User: A tyrosine beside a proline-rich loop marks this site on a fumarylacetoacetase-like C-terminal domain-containing protein from Ditrysia. How does an 84-residue minibinder meet it?

Target: MKLLQFSYKNSDGIRAGFLDGDNVVDINKEDPKLPSTLIELLKTNSISKVKKISAKSPVPLSGITLKAPVHGNDKVLCVGLNYKDHCEEQKLTPPELPFIFNKFPSTVVGPNDTIKLKMDVSKAVVCEIELTVVIGKKASKVDSSHAFDYVLGYTIAQDIGATDWEKNKKISQLLLGKAMDTFCPIGPWIVTSDEIGNPQNLNVKCSINGVQKQKSNTNQFIHKIPDIIARLSNVMTLLPGDIILTGTPGGVGVYRNPPEFLQPGDVITSEIENIGTFETRVEEF

Starting binder: GPFQDYLKERFEKLGPPNQEIQDSGNEDAFWDLAFLNADYSYKFYKIAKQFKDDPEAPEYKALKDQAEAEMRAGIEALRAQAAQ

A model of the two together, with the target as the first chain:
Amino acid sequence: MKLLQFSYKNSDGIRAGFLDGDNVVDINKEDPKLPSTLIELLKTNSISKVKKISAKSPVPLSGITLKAPVHGNDKVLCVGLNYKDHCEEQKLTPPELPFIFNKFPSTVVGPNDTIKLKMDVSKAVVCEIELTVVIGKKASKVDSSHAFDYVLGYTIAQDIGATDWEKNKKISQLLLGKAMDTFCPIGPWIVTSDEIGNPQNLNVKCSINGVQKQKSNTNQFIHKIPDIIARLSNVMTLLPGDIILTGTPGGVGVYRNPPEFLQPGDVITSEIENIGTFETRVEEF
Amino acid sequence: GPFQDYLKERFEKLGPPNQEIQDSGNEDAFWDLAFLNADYSYKFYKIAKQFKDDPEAPEYKALKDQAEAEMRAGIEALRAQAAQ
């Protein structure tokens, strides 16, 4: 199942649905007893009921606007240096333990929203395509052998970052570089765990203005999804709708030769096997 | 177009020098040079945007040549500092 959030083109309300061919099934419209947002569907343990819906009134994709597939999540957690090829491009030894950082949920934007660059704040912004885990139910001190039981599914995120803040010679400002408004585009939808196949063997591709920049596979993961979830859930409680950006492959702009940074007017295309694709425009703010 | 011309010019003029610094392992020089590149990438973008409808304007070439000369001087200064 491909779970999504959307708005009708004549409305600003966000509603949960799922894909059915070229149509969207509006979950709350088909069963008014079910909540209308993904977060509430998760909190009420309603996903199994969603899978039983026999759609009576599907809506064409042309009648809706896709929104971020998750809103109201508590956490955006990120794993750095988690691809072998990304470590190689930096001439780094793969880290023995996962490097964890975060973005704020306020950074999250939808699959067709824009990245807004404050060019007076940073001119050294890069994009980073990441397979993203969506937590389906509360996870605390989860053993790695059961970690996948807590996963709703997978989406695509762009881990946008201002590298001149992250790599400042006077003092590293990782939080400020990663947490600027619009710096976490996600989408186009969530592919549920039963449909994704092997999330640790998916082709990953990012292009800017039609030119391929990142091309890899999640089989490059240094730290595996179950181990990441086990480690994170030992430190904190993972809540329904929390997302984990699992790392980015090689080809990140600052490490290219010459270095490449996002400019106003750029278009980023994000694609992961068995999930889909979405485009993100870059604007000057 | 003007943006594609800018990209080719950058590859020809900055590629080998950037690679040499990256291979040296001098992190301070690497980041200083990368962020100088970021500054001039935006400056070239602004110049190209100003002339997107008149790419043959003499002023476009003059502004590009001036920005390139400034960038080269900045690169030379950073390399001199890295060599000390």

Expert: The structures are computed, and every effect on binding is judged from them rather than measured. That tyrosine, target Y255, meets F30 and W31 on binder helix 2, which supplies most of the interface. Helix 1 reaches the target loop at N257 and P258. Each variant is compared with the reference, the best design so far.

User: Does Q22E/Y42F weaken or strengthen the grip?

Expert: It is predicted to weaken it. On helix 2, F42 still rests against target M119 and K123 but lacks the hydroxyl that hydrogen-bonds to E284. That loss is a plausible cause, though Q22E on helix 1 also gives up a glancing contact with target Y255.

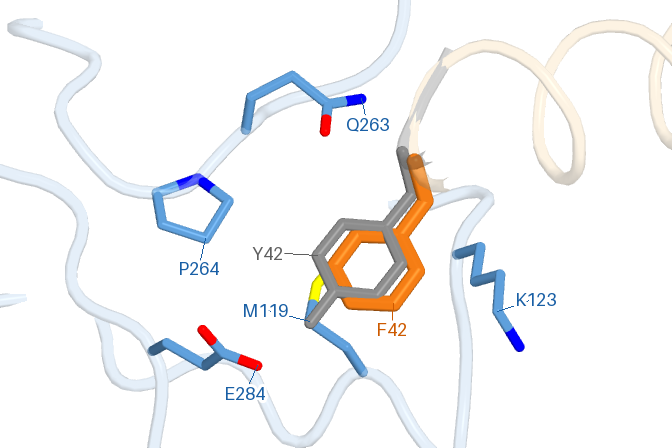
Y42F beside target M119, K123 and E284, with the old side chain gray, the new orange and target residues blue. The close-ups each come from a single predicted structure, whose polar contacts are dashed; the text counts only contacts that most of the models share.

User: What would you expect from D23W/A34T/A38W?

Expert: Probably much weaker binding. In the reference, binder D23 forms a salt bridge with target K91, A34 meets target P259, and A38 nestles among target K123, A124 and F261. The variant has no reliable pose, so lost charge pairing and crowding are only inferences.

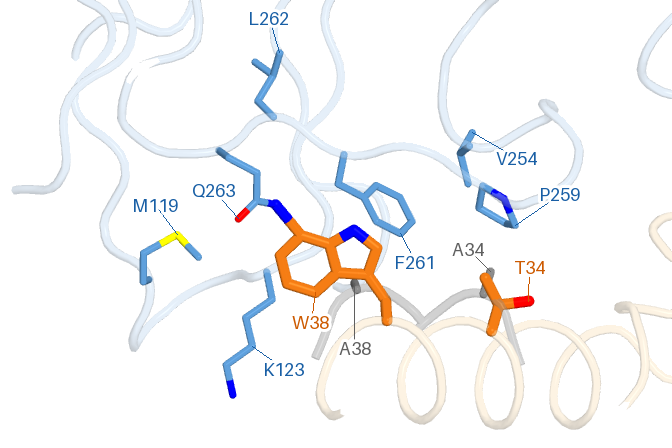
A38W and A34T near target K123, P259 and F261.

User: Would you keep D28R/W31L/D39W/S41Q or drop it?

Expert: Drop it; predicted binding suffers badly, and its placement is uncertain. Leucine may not fill the space binder W31 occupies against target K167, V254 and Y255, and D28R puts a positive charge where target K169 lies. Binder D39 and S41 only graze the target beforehand.

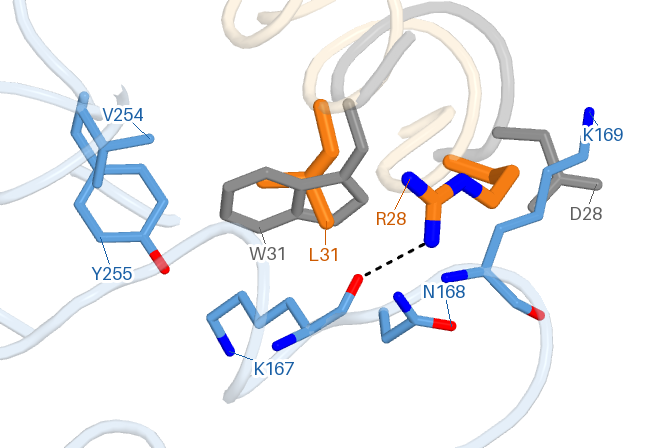
W31L and D28R near target K167, K169 and Y255.

User: Any binding penalty from F30I/F35Y/Y42N/Y45D?

Expert: Yes, a large predicted penalty, with no dependable pose. These helix 2 aromatics cover target Y255, T163, M119 and P264, respectively, among other residues. Removing most of those rings probably costs buried surface, but no single replacement can be blamed.

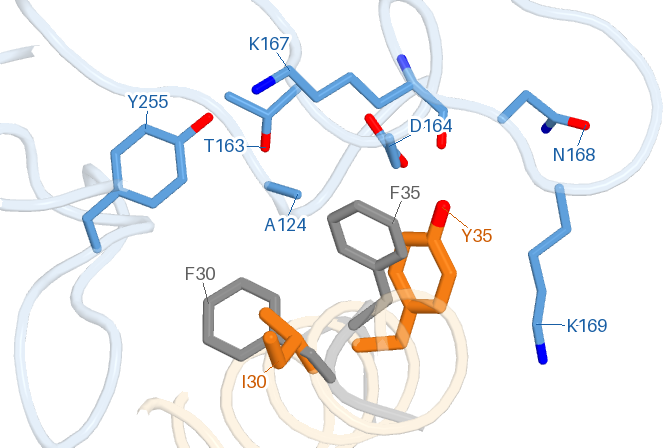
F35Y and F30I near target T163, D164 and Y255.

User: What does F11E/D23L/Y42R/Y45M do to binding?

Expert: It sharply weakens modelled binding, leaving the pose unresolved. Binder F11 and Y45 lose rings that lie against target P258 and P264, a favorable pairing for proline. The side chains that bond to target K91 and E284 go too.

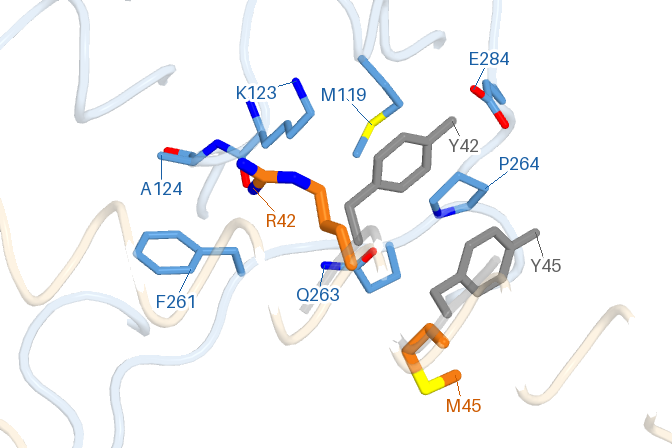
Y42R and Y45M laid onto the reference pose, near target K123, P264 and E284.

User: How should Q19E/N37Q rank against the reference?

Expert: About level in predicted binding, so it is not adopted. Binder position 19 trades a hydrogen bond to target N257 for a salt bridge with K91, perhaps an even exchange. Binder Q37 meets target P259 as N37 does.

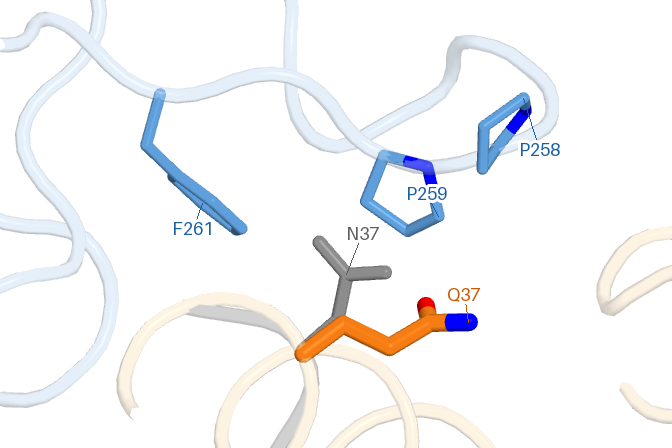
N37Q beside target P258, P259 and F261.

User: Does L14N/A38F loosen or tighten the hold?

Expert: It loosens it greatly in the prediction, and no clear pose emerges. Binder L14 on helix 1 has no consistent target contact, so suspicion falls on a ring crowding alanine's niche by target F261. L14N could also disturb the binder's fold.

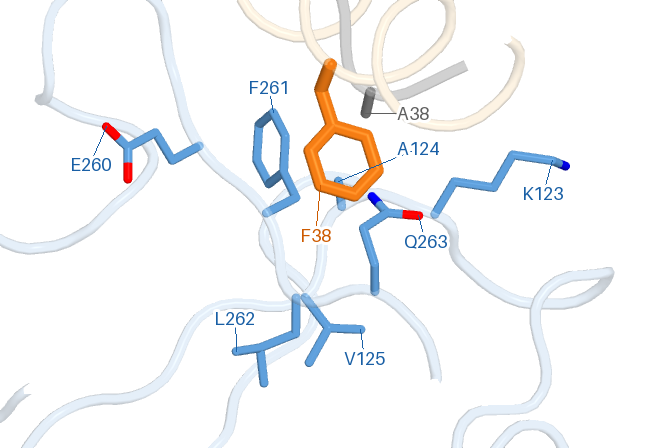
A38F laid onto the reference pose, near target K123, A124 and F261.

User: What should F30S/A34L do, if anything?

Expert: Probably weaken binding severely. Binder S30 loses target Y255, while L34 meets target V254 and F261 instead of P259. Binder W31 also leaves target V254 and Y255, and F35 leaves target T163, suggesting that the whole aromatic patch is unseated.

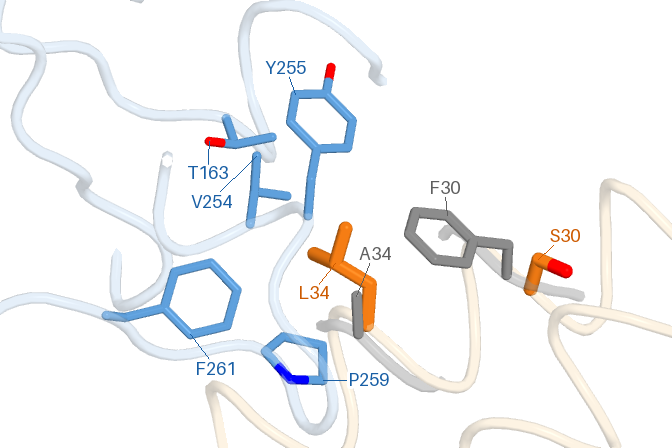
A34L and F30S near target V254, Y255, P259 and F261.

User: Keep or drop F30Y/S41N?

Expert: Drop it; computed binding suffers. Binder Y30 retains target Y255 and adds a hydrogen bond to the V254 backbone, while N41 brushes more of the target loop than S41. These contacts don't explain the decline.

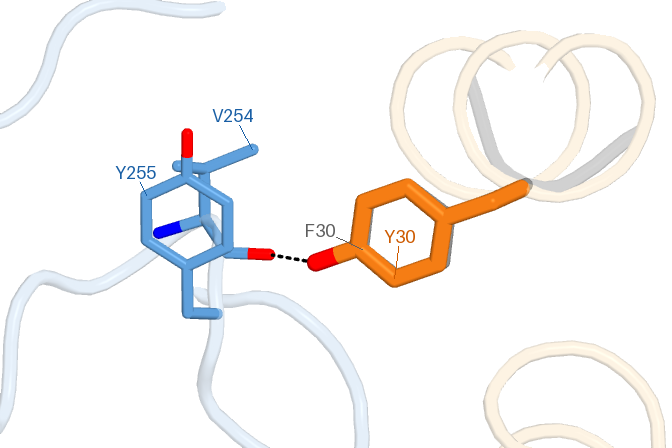
F30Y beside target V254 and Y255.

User: Is there a penalty for A34Q/A38D/Y42R?

Expert: Yes, a heavy one is predicted, with no trustworthy pose. Larger polar groups may fit poorly where the binder's alanines meet target P259 and F261, and arginine in place of Y42 may repel target K123.

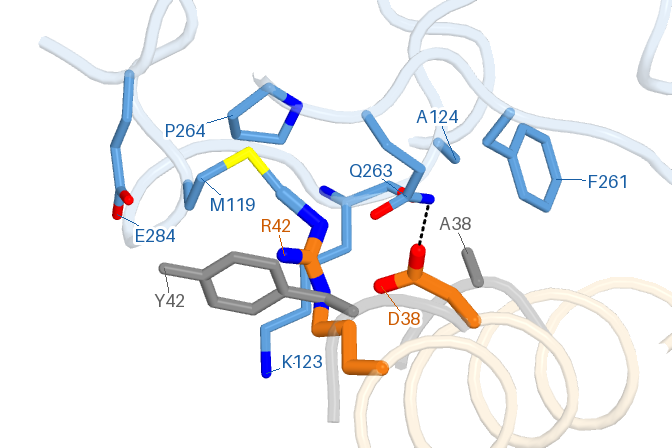
Y42R and A38D near target K123, F261 and E284.

User: How does G15H/S41R/Y42R affect binding?

Expert: Predicted binding falls steeply, and the binder cannot be placed reliably. The backbone of binder G15 hydrogen-bonds to target N257, a close approach that histidine might obstruct. The arginines also add positive charge near target K123, one at the expense of Y42's contacts.

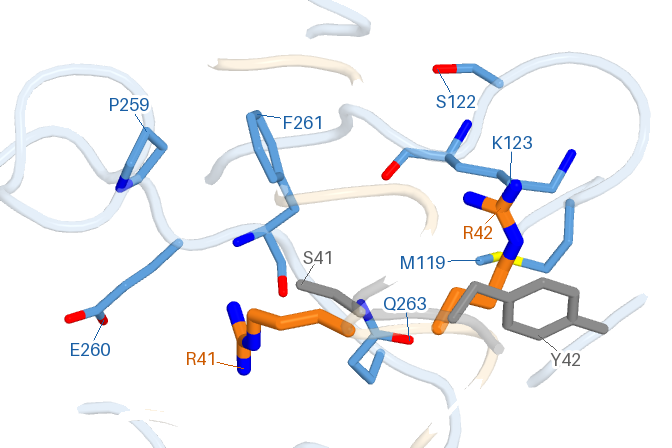
Y42R and S41R laid onto the reference pose, near target M119, K123 and Q263.

User: Where does F3Y/I47L/E56D rank?

Expert: Above the reference in predicted binding, so it becomes the new reference. On helix 1, Y3 settles against target Q263, whereas F3 has no lasting contact. Binder positions 47, on helix 2, and 56, in a loop, stay off the interface. Y3 is the likeliest contributor, though it isn't tested alone.

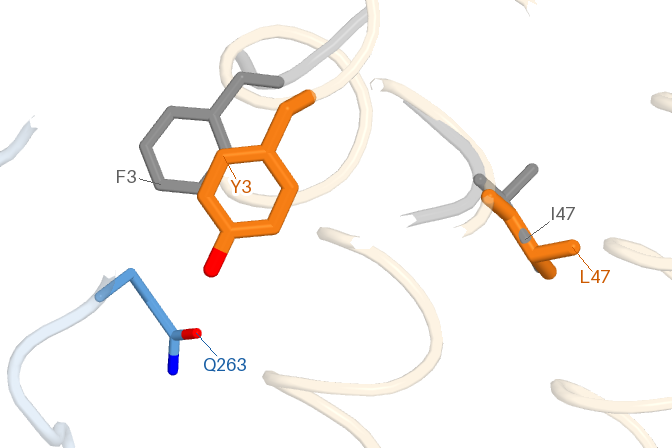
F3Y and I47L, with target Q263.

User: Does P17E/F44Y/L63K/E68F weaken or strengthen the grip?

Expert: It strengthens the modelled grip and is carried forward. None of these positions, spread over all three helices, steadily touches the target before or after, so the effect looks indirect. Binder Y3 gains a hydrogen bond to the target F261 backbone, N18 gains one to target N257, and L7 meets target E260. Binder R10 loses its bond to the target P259 backbone, and N18 and Q19 lose some packing. Helix 1 may be resettling along the loop.

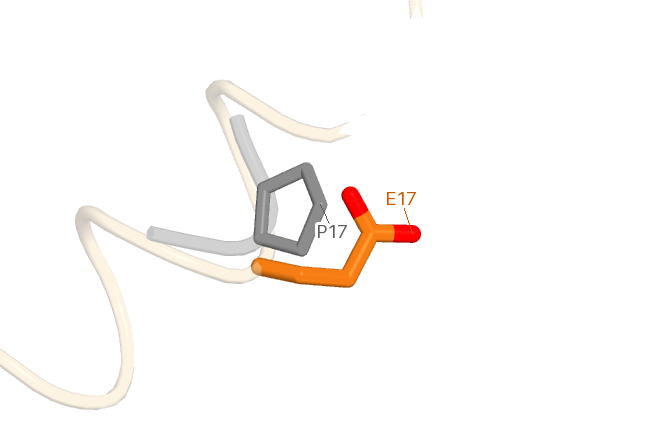
P17E, with no target residue close enough to draw.

User: What do you expect of Y3M/A38Y/S41T/Y42N?

Expert: Probably far weaker binding, and its pose is in doubt. It removes the binder tyrosines that bond to target F261 and E284, and again puts bulk at position 38. Binder S41 only skims target Q263 beforehand.

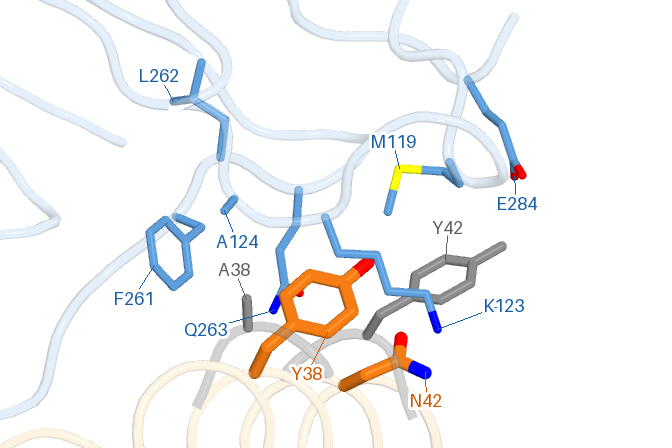
A38Y and Y42N near target K123, F261 and E284.

User: Would you keep P2S/K43E?

Expert: Keep it as the reference; predicted binding improves. Neither position, in the opening loop or on helix 2, holds a target contact before or after. Elsewhere, binder Q4 and Y45 gain hydrogen bonds to target K213 and E284, respectively, while Y42 loses packing against E284 but keeps its bond. The benefit is presumably indirect.

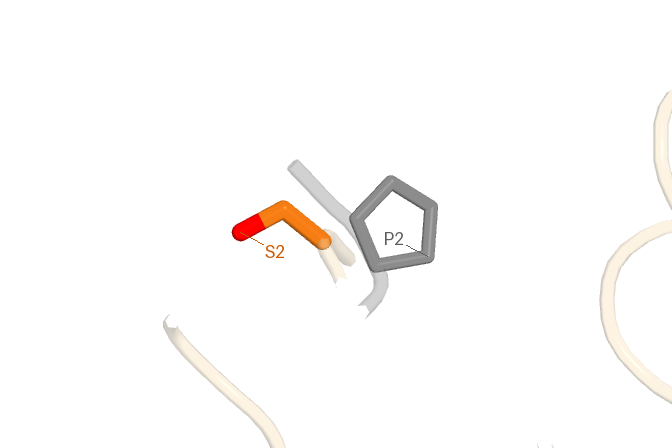
P2S, with no target residue close enough to draw.

User: Which design comes out best?

Expert: The one carrying P2S/F3Y/P17E/K43E/F44Y/I47L/E56D/L63K/E68F, predicted to bind far better than the start, with a confidently modelled interface.

Final binder: GSYQDYLKERFEKLGPENQEIQDSGNEDAFWDLAFLNADYSYEYYKLAKQFKDDPDAPEYKAKKDQAFAEMRAGIEALRAQAAQ

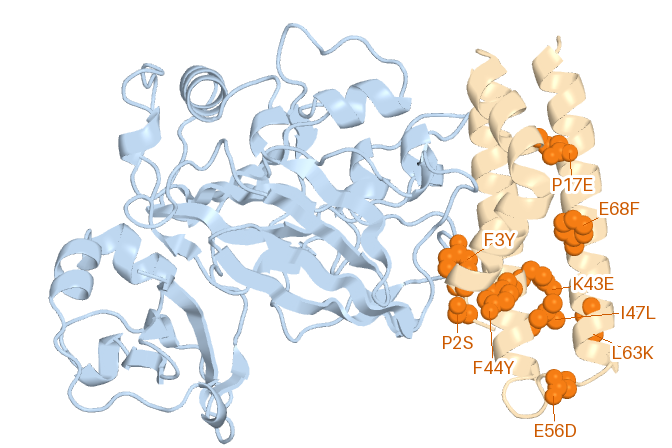
The final complex, with the target pale blue, the binder pale orange and changed side chains as orange spheres.

User: What does this target want from a binder?

Expert: The predictions favor an aromatic face on helix 2: F30 and W31 against target Y255, F35 against target A124, T163 and D164, and tyrosines at 42 and 45 bonding to target E284. They favor alanine at binder positions 34 and 38, and acidic D23 and D32 opposite target K91 and K169. On helix 1, they favor Y3, L7 and F11 along the proline-rich loop, with G15, N18 and Q19 bonding to target N257.

They disfavor variants that enlarge those alanines, strip the aromatic rings or put arginine near the target's lysines, though these replacements always come in combinations. The predicted gains come from preserving the central contacts and changing their surroundings.